Substitutions in a nanobody designed against a DUF5680 domain-containing protein

Target, a DUF5680 domain-containing protein from Candidatus Campbellbacteria: MSDELRRIAEGVRVVGFESGRNISQITVQDIQDFYWEAMQTVGWPTEKVNPCNNHVKPGYKYLRHQIGRFIFVDEWSSHANGRSEGKTTIWFGFNPVWVMSYCGWYPKEVIPFLKVALMEMIEARHFTGGRGNNYYYDKNYPDLAYFNDVERAKLFSGFVGEEKIYKSINDGSDNTLVGLHRYQGMSLI

Starting nanobody (numbered sequentially, not by an antibody scheme): AVQLQASGGGFVQPGGSLRLSCAASGFTFGIIEMGWFRQAPGKEREFVSAIEIRSGTTYYADSVKGRFTISRDNSKNTVYLQMNSLRAEDTATYYCAALVFLPNSGDLLKVYWGQGTQVTVSS

The predicted pose of the binder on its target:
């Protein structure tokens, strides 16, 4: 599967699926390199940039970053009940070249832990599927654990999975799901 | 209404020159990049050239490098494509495109297309 997805993406690029050749001049690795730069600069977990409001779509927020012809946009809904849906899109010039769609729910109380968990993968610049590593624990949040279950190959060019946070209660004899986030993404070249 | 108006096409002999213009109207800001694509009958549309509006950085397809020059007039939201040393292979309908960031629309990034202008290079 993972090798097949990579070959399909590379074959489309190599075969010159885009006749204008600008798309054929970049690779999935170039997109991934930009993804890390964008996530480290404006990514939601960094808290370095306040999200902007989408004035036409109430409750939607976005983050944006650009280097040359690469443009990153992450847009999501924000609701009082902790539910959200959104999409991260990367463009090169006039072409969308990568997308990740997501939806889920996380109550406000677990967001600080979630951000720390997601930052571990962003700082490492090593894609393991979705937004974070397969597992994260932090002694500053002793009752919480983050899991990221990738259903398919862990390639930046194509992935599907689900991240979850569990809260342990009664000395860990019981675990309660306190948030989840389902996602899928792929290269569009 | 947002519009891209392309002009400047015509007939020219091989080795000749033409200058295309594309004027953007109906948006005052948010244009990231403008450029040109072309499509010959029976072929897929292909990228020709683009210019980033803020930086002025230019990009060219390999088939036109050294022969075509893209430029802009920021005061008029207009880009130009100077086409020199034209060849029969350059015969196509040329389309102007603009990549726009629109925080007040349903889609944050959108590509607008102009109507084509015909360029015919024949001996």
């Amino acid at each position: 599967m993972s090798d097949e997805l990579r070959r399909i993406a590379e074959g489309v690029r190599v075969v010159g699926f885009e006749s204008g050749r600008n798309i054929s001049q970049i690779t999935v690795q170039d997109i991934q390199d930009f993804y890390w730069e964008a996530m480290q600069t404006v990514g939601w977990p960094t808290e370095k940039v306040n999200p902007c409001n989408n004035h036409v779509k109430p409750g939607y927020k976005y983050l944006r970053h650009q280097i040359g012809r690469f443009i990153f946009v992450d847009e999501w809904s924000s609701h009082a009940n902790g539910r959200s849906e959104g999409k991260t899109t990367i463009w090169f010039g006039f072409n969308p070249v990568w997308v990740m769609s997501y939806c889920g729910w996380y109550p406000k109380e677990v967001i600080p832990f979630l951000k720390v968990a997601l930052m571990e993968m962003i700082e490492a610049r090593h894609f393991t599927g979705g937004r974070g590593n397969n597992y994260y624990y932090d002694k500053n949040y002793p009752d919480l654990a983050y899991f990221n279950d990738v259903e398919r190959a862990k390639l930046f060019s194509g992935f599907v999975g689900e991240e979850k946070i569990y809260k342990s209660i009664n000395d860990g004899s019981d675990n309660t799901l306190v948030g989840l986030h389902r996602y899928q993404g792929m290269s569009l070249i | 209404a947002v519009q891209l108006q392309a002009s400047g096409g015509g007939f020219v002999q091989p080795g000749g020159s033409l200058r295309l213009s594309c004027a953007a109207s109906g948006f005052t800001f948010g244009i990231i990049e403008m450029g040109w694509f072309r499509q010959a009958p029976g072929k897929e549309r292909e990228f020709v050239s683009a210019i980033e509006i803020r930086s002025g950085t230019t990009y060219y397809a390999d088939s036109v490098k050294g022969r075509f020059t893209i430029s802009r007039d920021n005061s008029k939201n207009t880009v130009y494509l100077q086409m020199n040393s034209l060849r029969a292979e350059d015969t196509a309908t040329y389309y102007c495109a603009a990549l726009v960031f629109l925080p007040n629309s349903g889609d944050l990034l959108k590509v607008y297309w102009g109507q084509g202008t015909q360029v015919t290079v024949s001996s």

None of these binders was made or assayed; all structures and effects on binding are predictions.

The first mutant, Gly106Pro/Leu108Gly in the nanobody's CDR3, ranked far worse than its parent, the starting design. Leu108 had rested against target Tyr62, Val73 and Glu75, whereas Gly106 had only grazed target Val56 and Lys57. The mutant could not be placed reliably on the target. Glycine removes the leucine's packing surface and proline restricts the backbone, so either could have contributed.

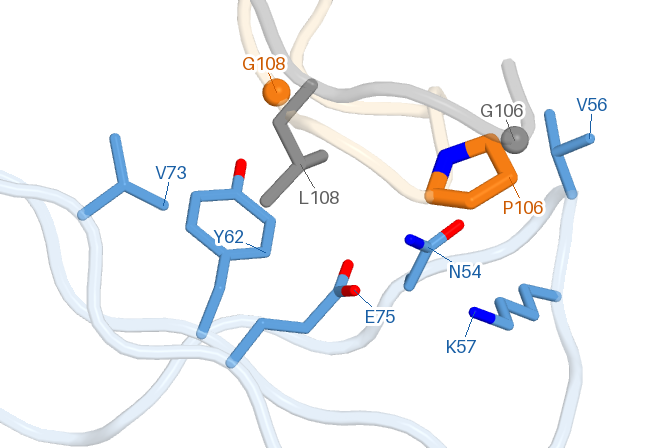
Gly106Pro/Leu108Gly near target Val56, Lys57, Tyr62, Val73 and Glu75, with old side chains in gray, new ones in orange and target residues in blue. These views use one predicted model apiece and draw its polar contacts as dashes; some don't hold up in repeat predictions, and the text doesn't count them.

Asn104Leu, also in CDR3, was predicted to diminish binding sharply. The asparagine had made only marginal contact with target His55 and Val56, yet the leucine mutant gave no dependable complex. So little contact does not explain so large a loss, although asparagine can favor turn conformations that leucine adopts less readily.

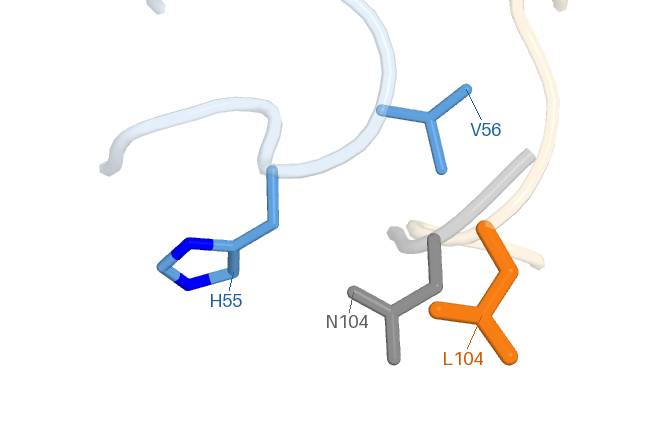
Asn104Leu, overlaid on the parent's pose, with target His55 and Val56.

Predicted affinity decreased greatly with Glu33Tyr/Glu52Gln, in CDR1 and CDR2. In the parent, Glu33 formed a salt bridge with target Arg69 and lay against target Phe94, while Glu52 touched target Gly68. The mutant lacked both negative charges, and its binding mode was uncertain. Tyrosine cannot form the salt bridge, which is a plausible cause, though this pair did not isolate it.

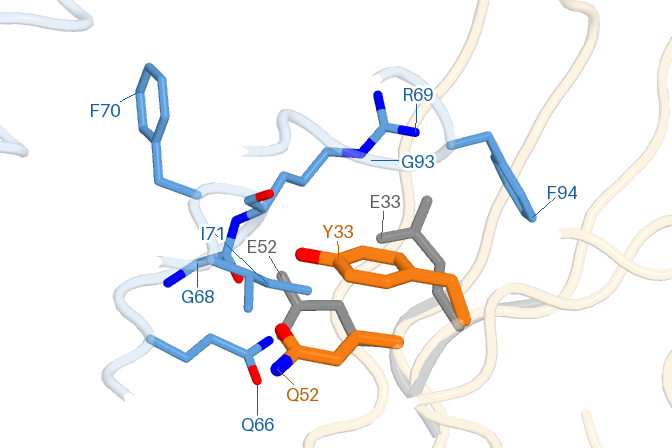
Glu33Tyr/Glu52Gln, overlaid on the parent's pose, with target Gly68, Arg69 and Phe94.

Gly106Ala in CDR3 was predicted to be beneficial, and this mutant became the parent. The alanine itself only brushed target Lys57. Nearby, binder Ser105 gained a backbone hydrogen bond to target Asn54, while binder Pro103 lost its contact with target Tyr62. Alanine allows fewer backbone conformations than glycine, so it may have helped by steadying the loop.

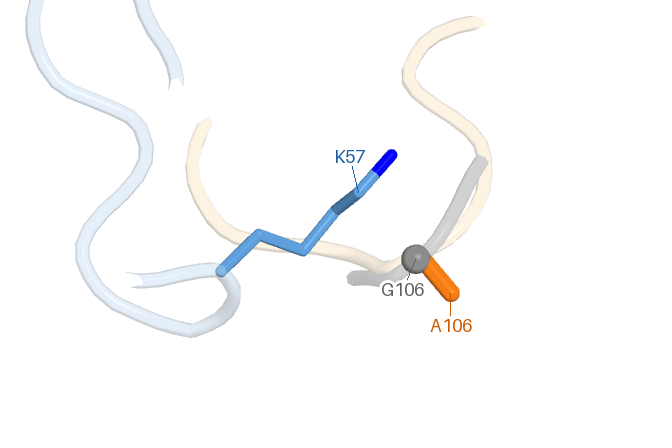
Gly106Ala beside target Lys57.

The CDR3 pair Leu102Ser/Asp107Val was expected to hurt binding severely. Neither original residue had a persistent contact with the target, but the mutant had no well-defined bound position. Direct contacts therefore offered no explanation, and an effect on the shape of the loop remained a conjecture.

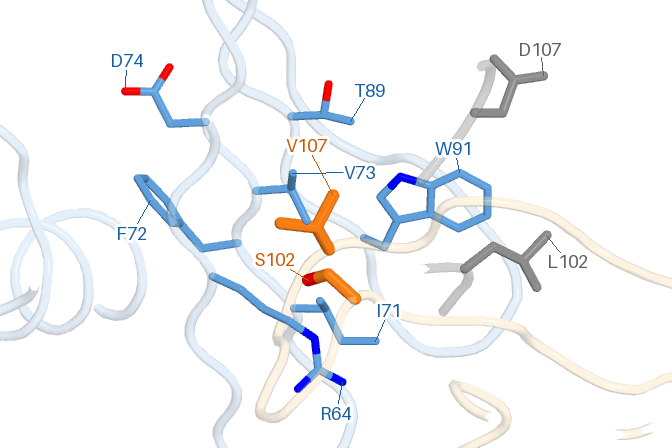
Leu102Ser/Asp107Val, overlaid on the parent's pose, with target Arg64, Ile71, Val73 and Trp91.

Tyr59Phe/Ser105Arg, in CDR2 and CDR3, ranked worse than the parent. Phenylalanine preserved the ring's contact with target Arg69. Arg105, however, lacked the serine's backbone hydrogen bond to target Asn54 and only skimmed that residue and Val56. Binder Pro103 regained target Tyr62, and binder Glu52 lost target Gly68. The long, charged arginine may have suited this turn poorly, but a cost from removing the tyrosine hydroxyl could not be excluded.

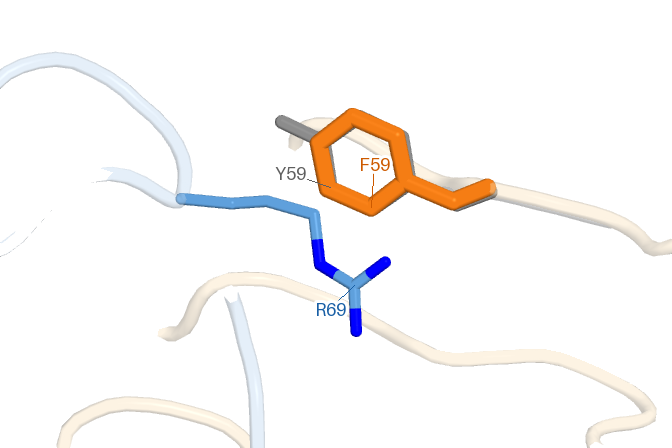
Tyr59Phe beside target Arg69.

The single CDR3 substitution Leu109Phe was predicted to be strongly deleterious. Leu109 had sat on a hydrophobic patch formed by Ile71, Val73 and Trp91 on the target's strands, and no credible complex was obtained with phenylalanine. Since both side chains are nonpolar, the likely problem was shape, with the larger, rigid ring unable to fit where the branched leucine had.

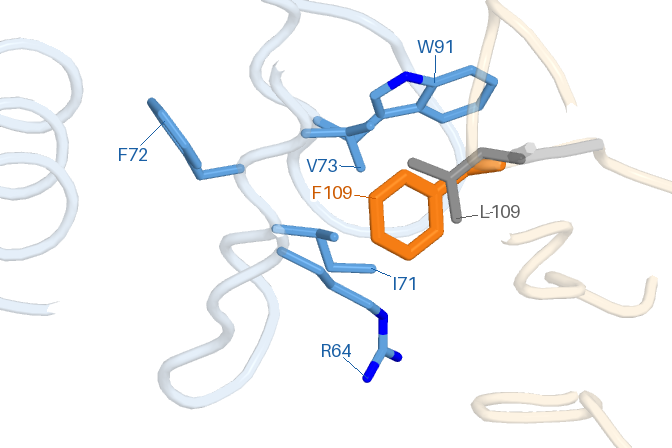
Leu109Phe, overlaid on the parent's pose, with target Ile71, Val73 and Trp91.

Phe101Leu, elsewhere in CDR3, caused a large decrease in predicted affinity. The phenylalanine had spanned target Tyr62 and Arg64, whereas leucine reached only Arg64. Binder Asn104 and Val111 also lost contact with target His55 and Trp91, respectively, although binder Phe37 picked up target Glu18. A broad aromatic face probably suits the neighboring tyrosine and arginine better than a smaller aliphatic group does.

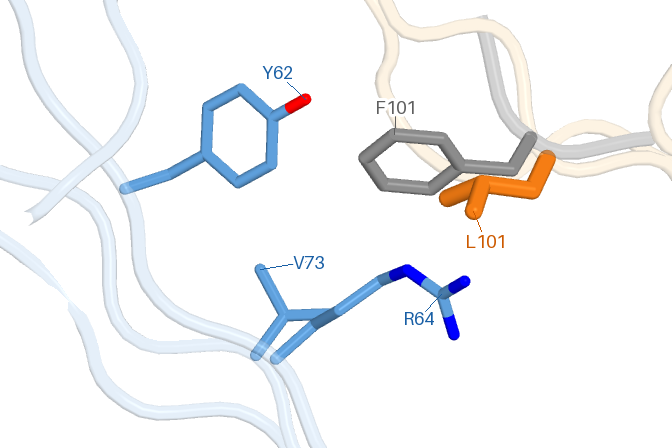
Phe101Leu with target Tyr62, Arg64 and Val73.

Glu52Leu/Leu102Asn, in CDR2 and CDR3, was predicted to boost binding, and both substitutions were carried forward. Leu52 met target Gly68 as the glutamate had, and position 102 still had no stable partner. Binder Pro103 gained a backbone-to-backbone hydrogen bond with target His55 and packed against His55 and Tyr62, while binder Leu108 lost target Val73. Leucine may cover the target glycine without the cost of burying a charge, and asparagine may suit a loop position free of the target, but their contributions were not separated.

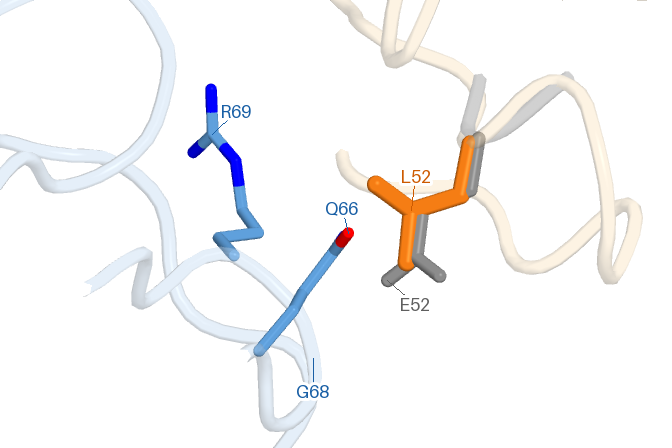
Glu52Leu, with the previous binder overlaid on the new pose, near target Gln66, Gly68 and Arg69.

Phe29Pro/Ser105Ala, in CDR1 and CDR3, ranked better and became the next parent. Position 29 made no lasting target contact before or after. Ala105 retained the backbone hydrogen bond to target Asn54, which thus did not need the serine hydroxyl, and binder Pro103 no longer packed against target His55. These contacts did not account for the gain, which could have come from either substitution.

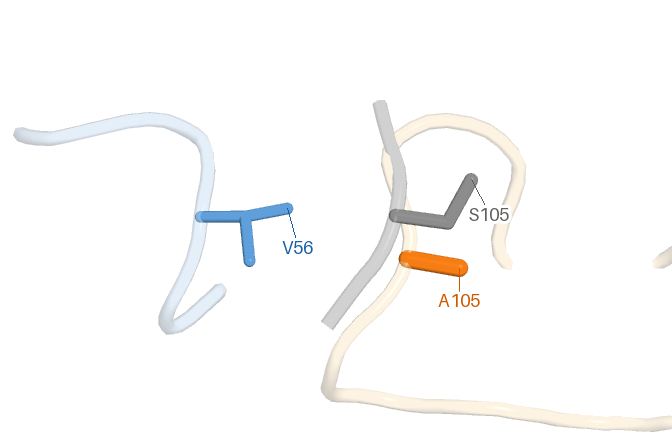
Ser105Ala beside target Val56.

The CDR2 pair Arg54Gly/Thr57Ser was predicted to be neutral and was not retained. Neither position engaged the target consistently in parent or mutant, which probably explains the tolerance for smaller residues. New contacts from binder Ala50 to target Phe94 and from binder Leu52 to target Arg69 brought no evident advantage.

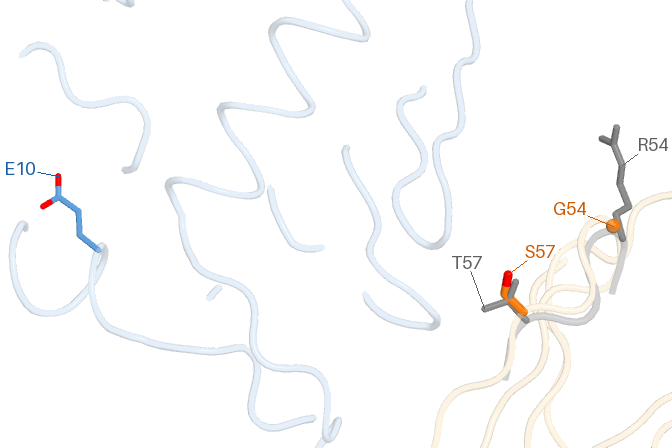
Arg54Gly/Thr57Ser with target Glu10.

Ala97Phe, at the base of CDR3, was expected to hurt binding greatly. The alanine methyl group had touched target Phe94, and the mutant could not be positioned with confidence. In the starting design, binder Glu33, Phe37, Leu99 and Val111 also surrounded that target ring, so the added bulk probably filled space that Phe94 needed.

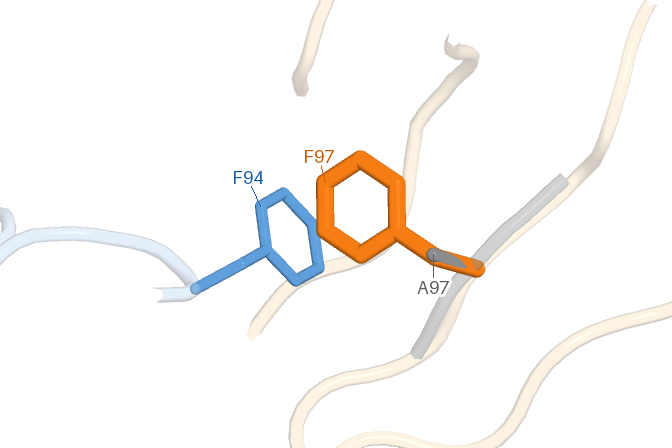
Ala97Phe, overlaid on the parent's pose, with target Phe94.

Arg54Ser/Leu108Gly, in CDR2 and CDR3, ranked far worse. Position 54 remained without a regular partner, but Gly108 lost the leucine's contacts with target Tyr62 and Glu75. The backbone hydrogen bond from binder Ala105 to target Asn54 also disappeared, while binder Phe101 gained target Val73. Because position 54 had tolerated glycine, and both mutants containing Leu108Gly fared badly, loss of the leucine was the likelier cause.

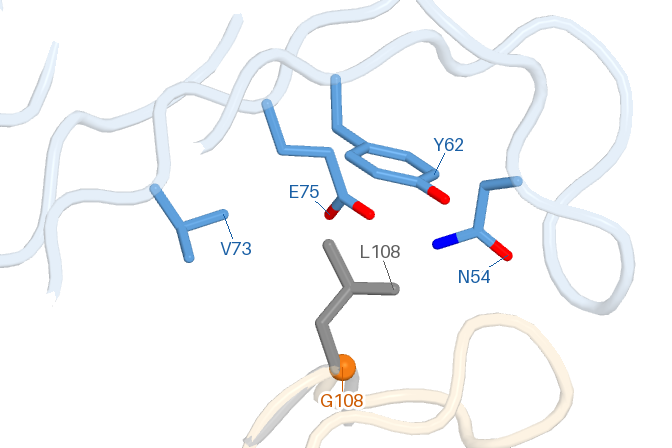
Leu108Gly with target Asn54, Tyr62, Val73 and Glu75.

Predicted affinity was essentially unchanged by Thr28Ile/Asn102Asp, in CDR1 and CDR3, and the parent was kept. Neither site held a stable target contact in either form, and the only addition was binder Ala50 against target Phe94. Position 102 had now accepted leucine, asparagine and aspartate, suggesting that Asp107Val may have been the more damaging half of Leu102Ser/Asp107Val.

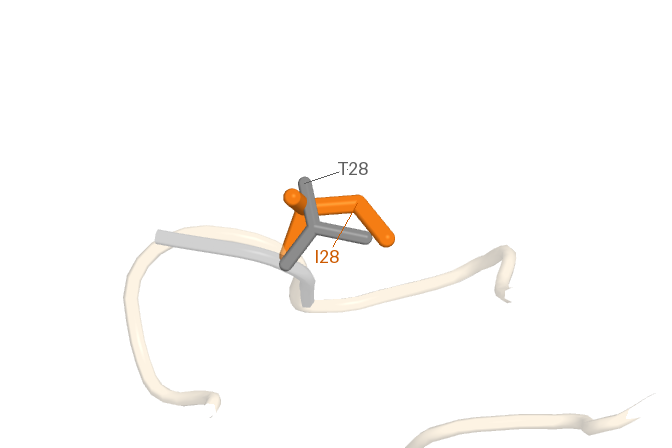
Thr28Ile, with no target residue close enough to be drawn.

Pro29Ser/Ala106Pro, in CDR1 and CDR3, ranked about level with the parent and was not adopted. Ser29, like the proline, had no consistent target partner. Pro106 kept the backbone hydrogen bond to target Lys57 that Ala106 made in this parent and added contact with target Val56, while binder Phe47 gained target Arg69. The tolerance of proline fitted a preference for a restrained backbone at 106, and pointed again to Leu108Gly as the liability in the first mutant.

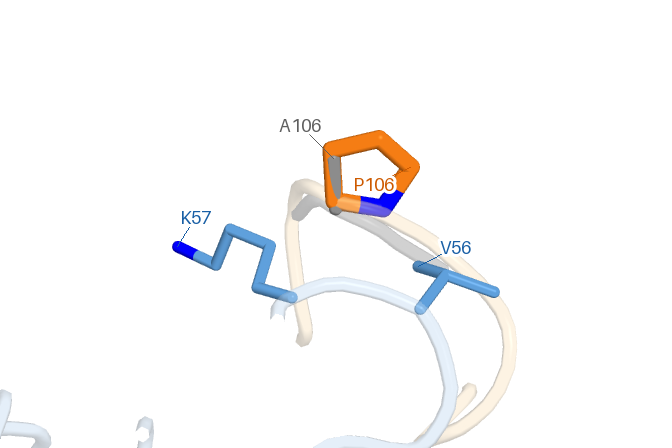
Ala106Pro with target Val56 and Lys57.

Glu33Gly in CDR1 was predicted to diminish binding drastically. It removed the side chain that paired with target Arg69 and leaned on target Phe94, and no reliable bound arrangement remained. As a single substitution, it showed the importance of Glu33 to the modelled complex, without distinguishing charge from packing.

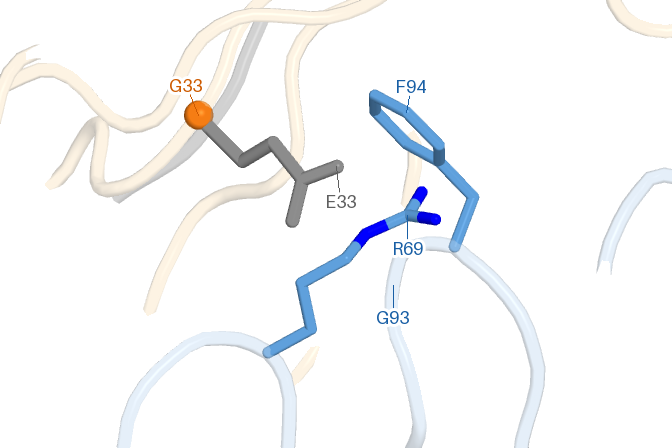
Glu33Gly, overlaid on the parent's pose, with target Arg69, Gly93 and Phe94.

Glu33Asp/Leu99Phe, in CDR1 and CDR3, was predicted to be highly deleterious. Asp33 maintained both the salt bridge to target Arg69 and the contact with target Phe94. Phe99 kept the leucine's contacts with target Trp91 and Phe94 and extended to Ile71 and Gly93. Binder Ala50 also reached Phe94, but binder Ala105 lost its hydrogen bond to target Asn54. The largely preserved contacts explained the result poorly. The shorter acid or the bulkier ring may have shifted the fit enough to disturb CDR3.

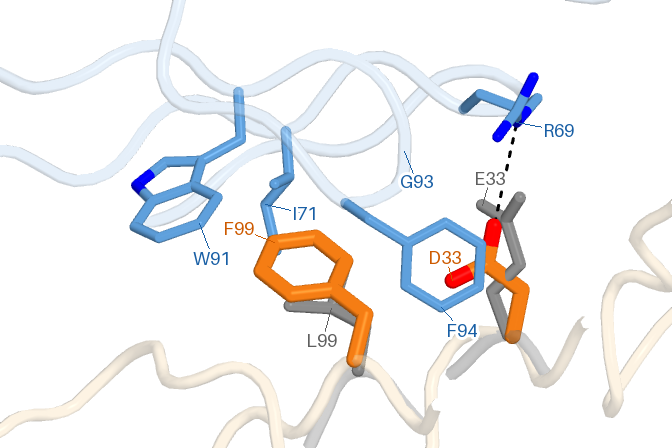
Glu33Asp/Leu99Phe with target Arg69, Ile71, Trp91, Gly93 and Phe94.

With Tyr59Arg in CDR2, predicted affinity decreased steeply. The tyrosine had lain against target Arg69, and the mutant yielded no trustworthy complex. Phenylalanine had earlier preserved this contact, whereas arginine would set one positive charge beside another. Repulsion and loss of the aromatic surface were both plausible causes.

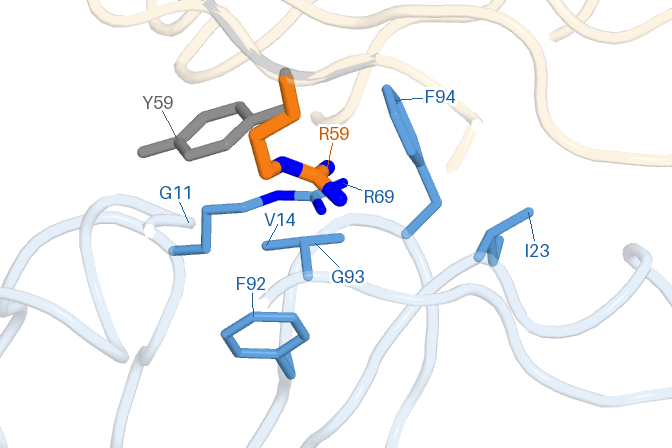
Tyr59Arg, overlaid on the parent's pose, with target Ile23, Arg69 and Phe94.

The best design overall carried Phe29Pro/Glu52Leu/Leu102Asn/Ser105Ala/Gly106Ala. It ranked far better than the starting nanobody, and its interface was predicted with confidence.

Final nanobody: AVQLQASGGGFVQPGGSLRLSCAASGFTPGIIEMGWFRQAPGKEREFVSAILIRSGTTYYADSVKGRFTISRDNSKNTVYLQMNSLRAEDTATYYCAALVFNPNAADLLKVYWGQGTQVTVSS

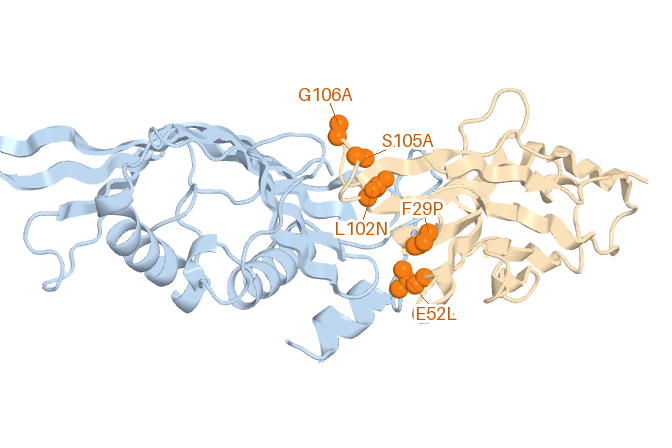
The whole final complex, with the target in pale blue, the binder in pale orange and side chains that differ from the start as orange spheres.

Taken together, the predictions favored a binder that enclosed target Phe94 and complemented target Arg69. Binder Glu33 served both roles, a small Ala97 left room for Phe94 among binder Phe37, Leu99 and Val111, and the aromatic Tyr59 lay against Arg69. On the target's strands, they favored an aromatic residue at binder position 101 against Tyr62 and Arg64, leucine at 108 against Tyr62 and Glu75, and leucine at 109 against Ile71, Val73 and Trp91. In the final model, binder Ile32 also touched target Ile71, and framework Glu46 and Phe47 formed a salt bridge with target Arg21 and a backbone hydrogen bond with target Gly20, respectively, though these positions were never varied.

The target loop from Asn54 to Lys57 was held mainly by backbone hydrogen bonds from binder positions 103, 105 and 106. The best-ranked designs kept Asn104 and had alanine at 105, alanine or proline at 106, leucine at 52 and a polar residue at 102, although only Gly106Ala was shown to improve the ranking alone. The predictions argued against larger rings at 97 and 109, smaller side chains at 101 and 108, leucine at 104, removal of the acid at 33 and a positive charge at 59.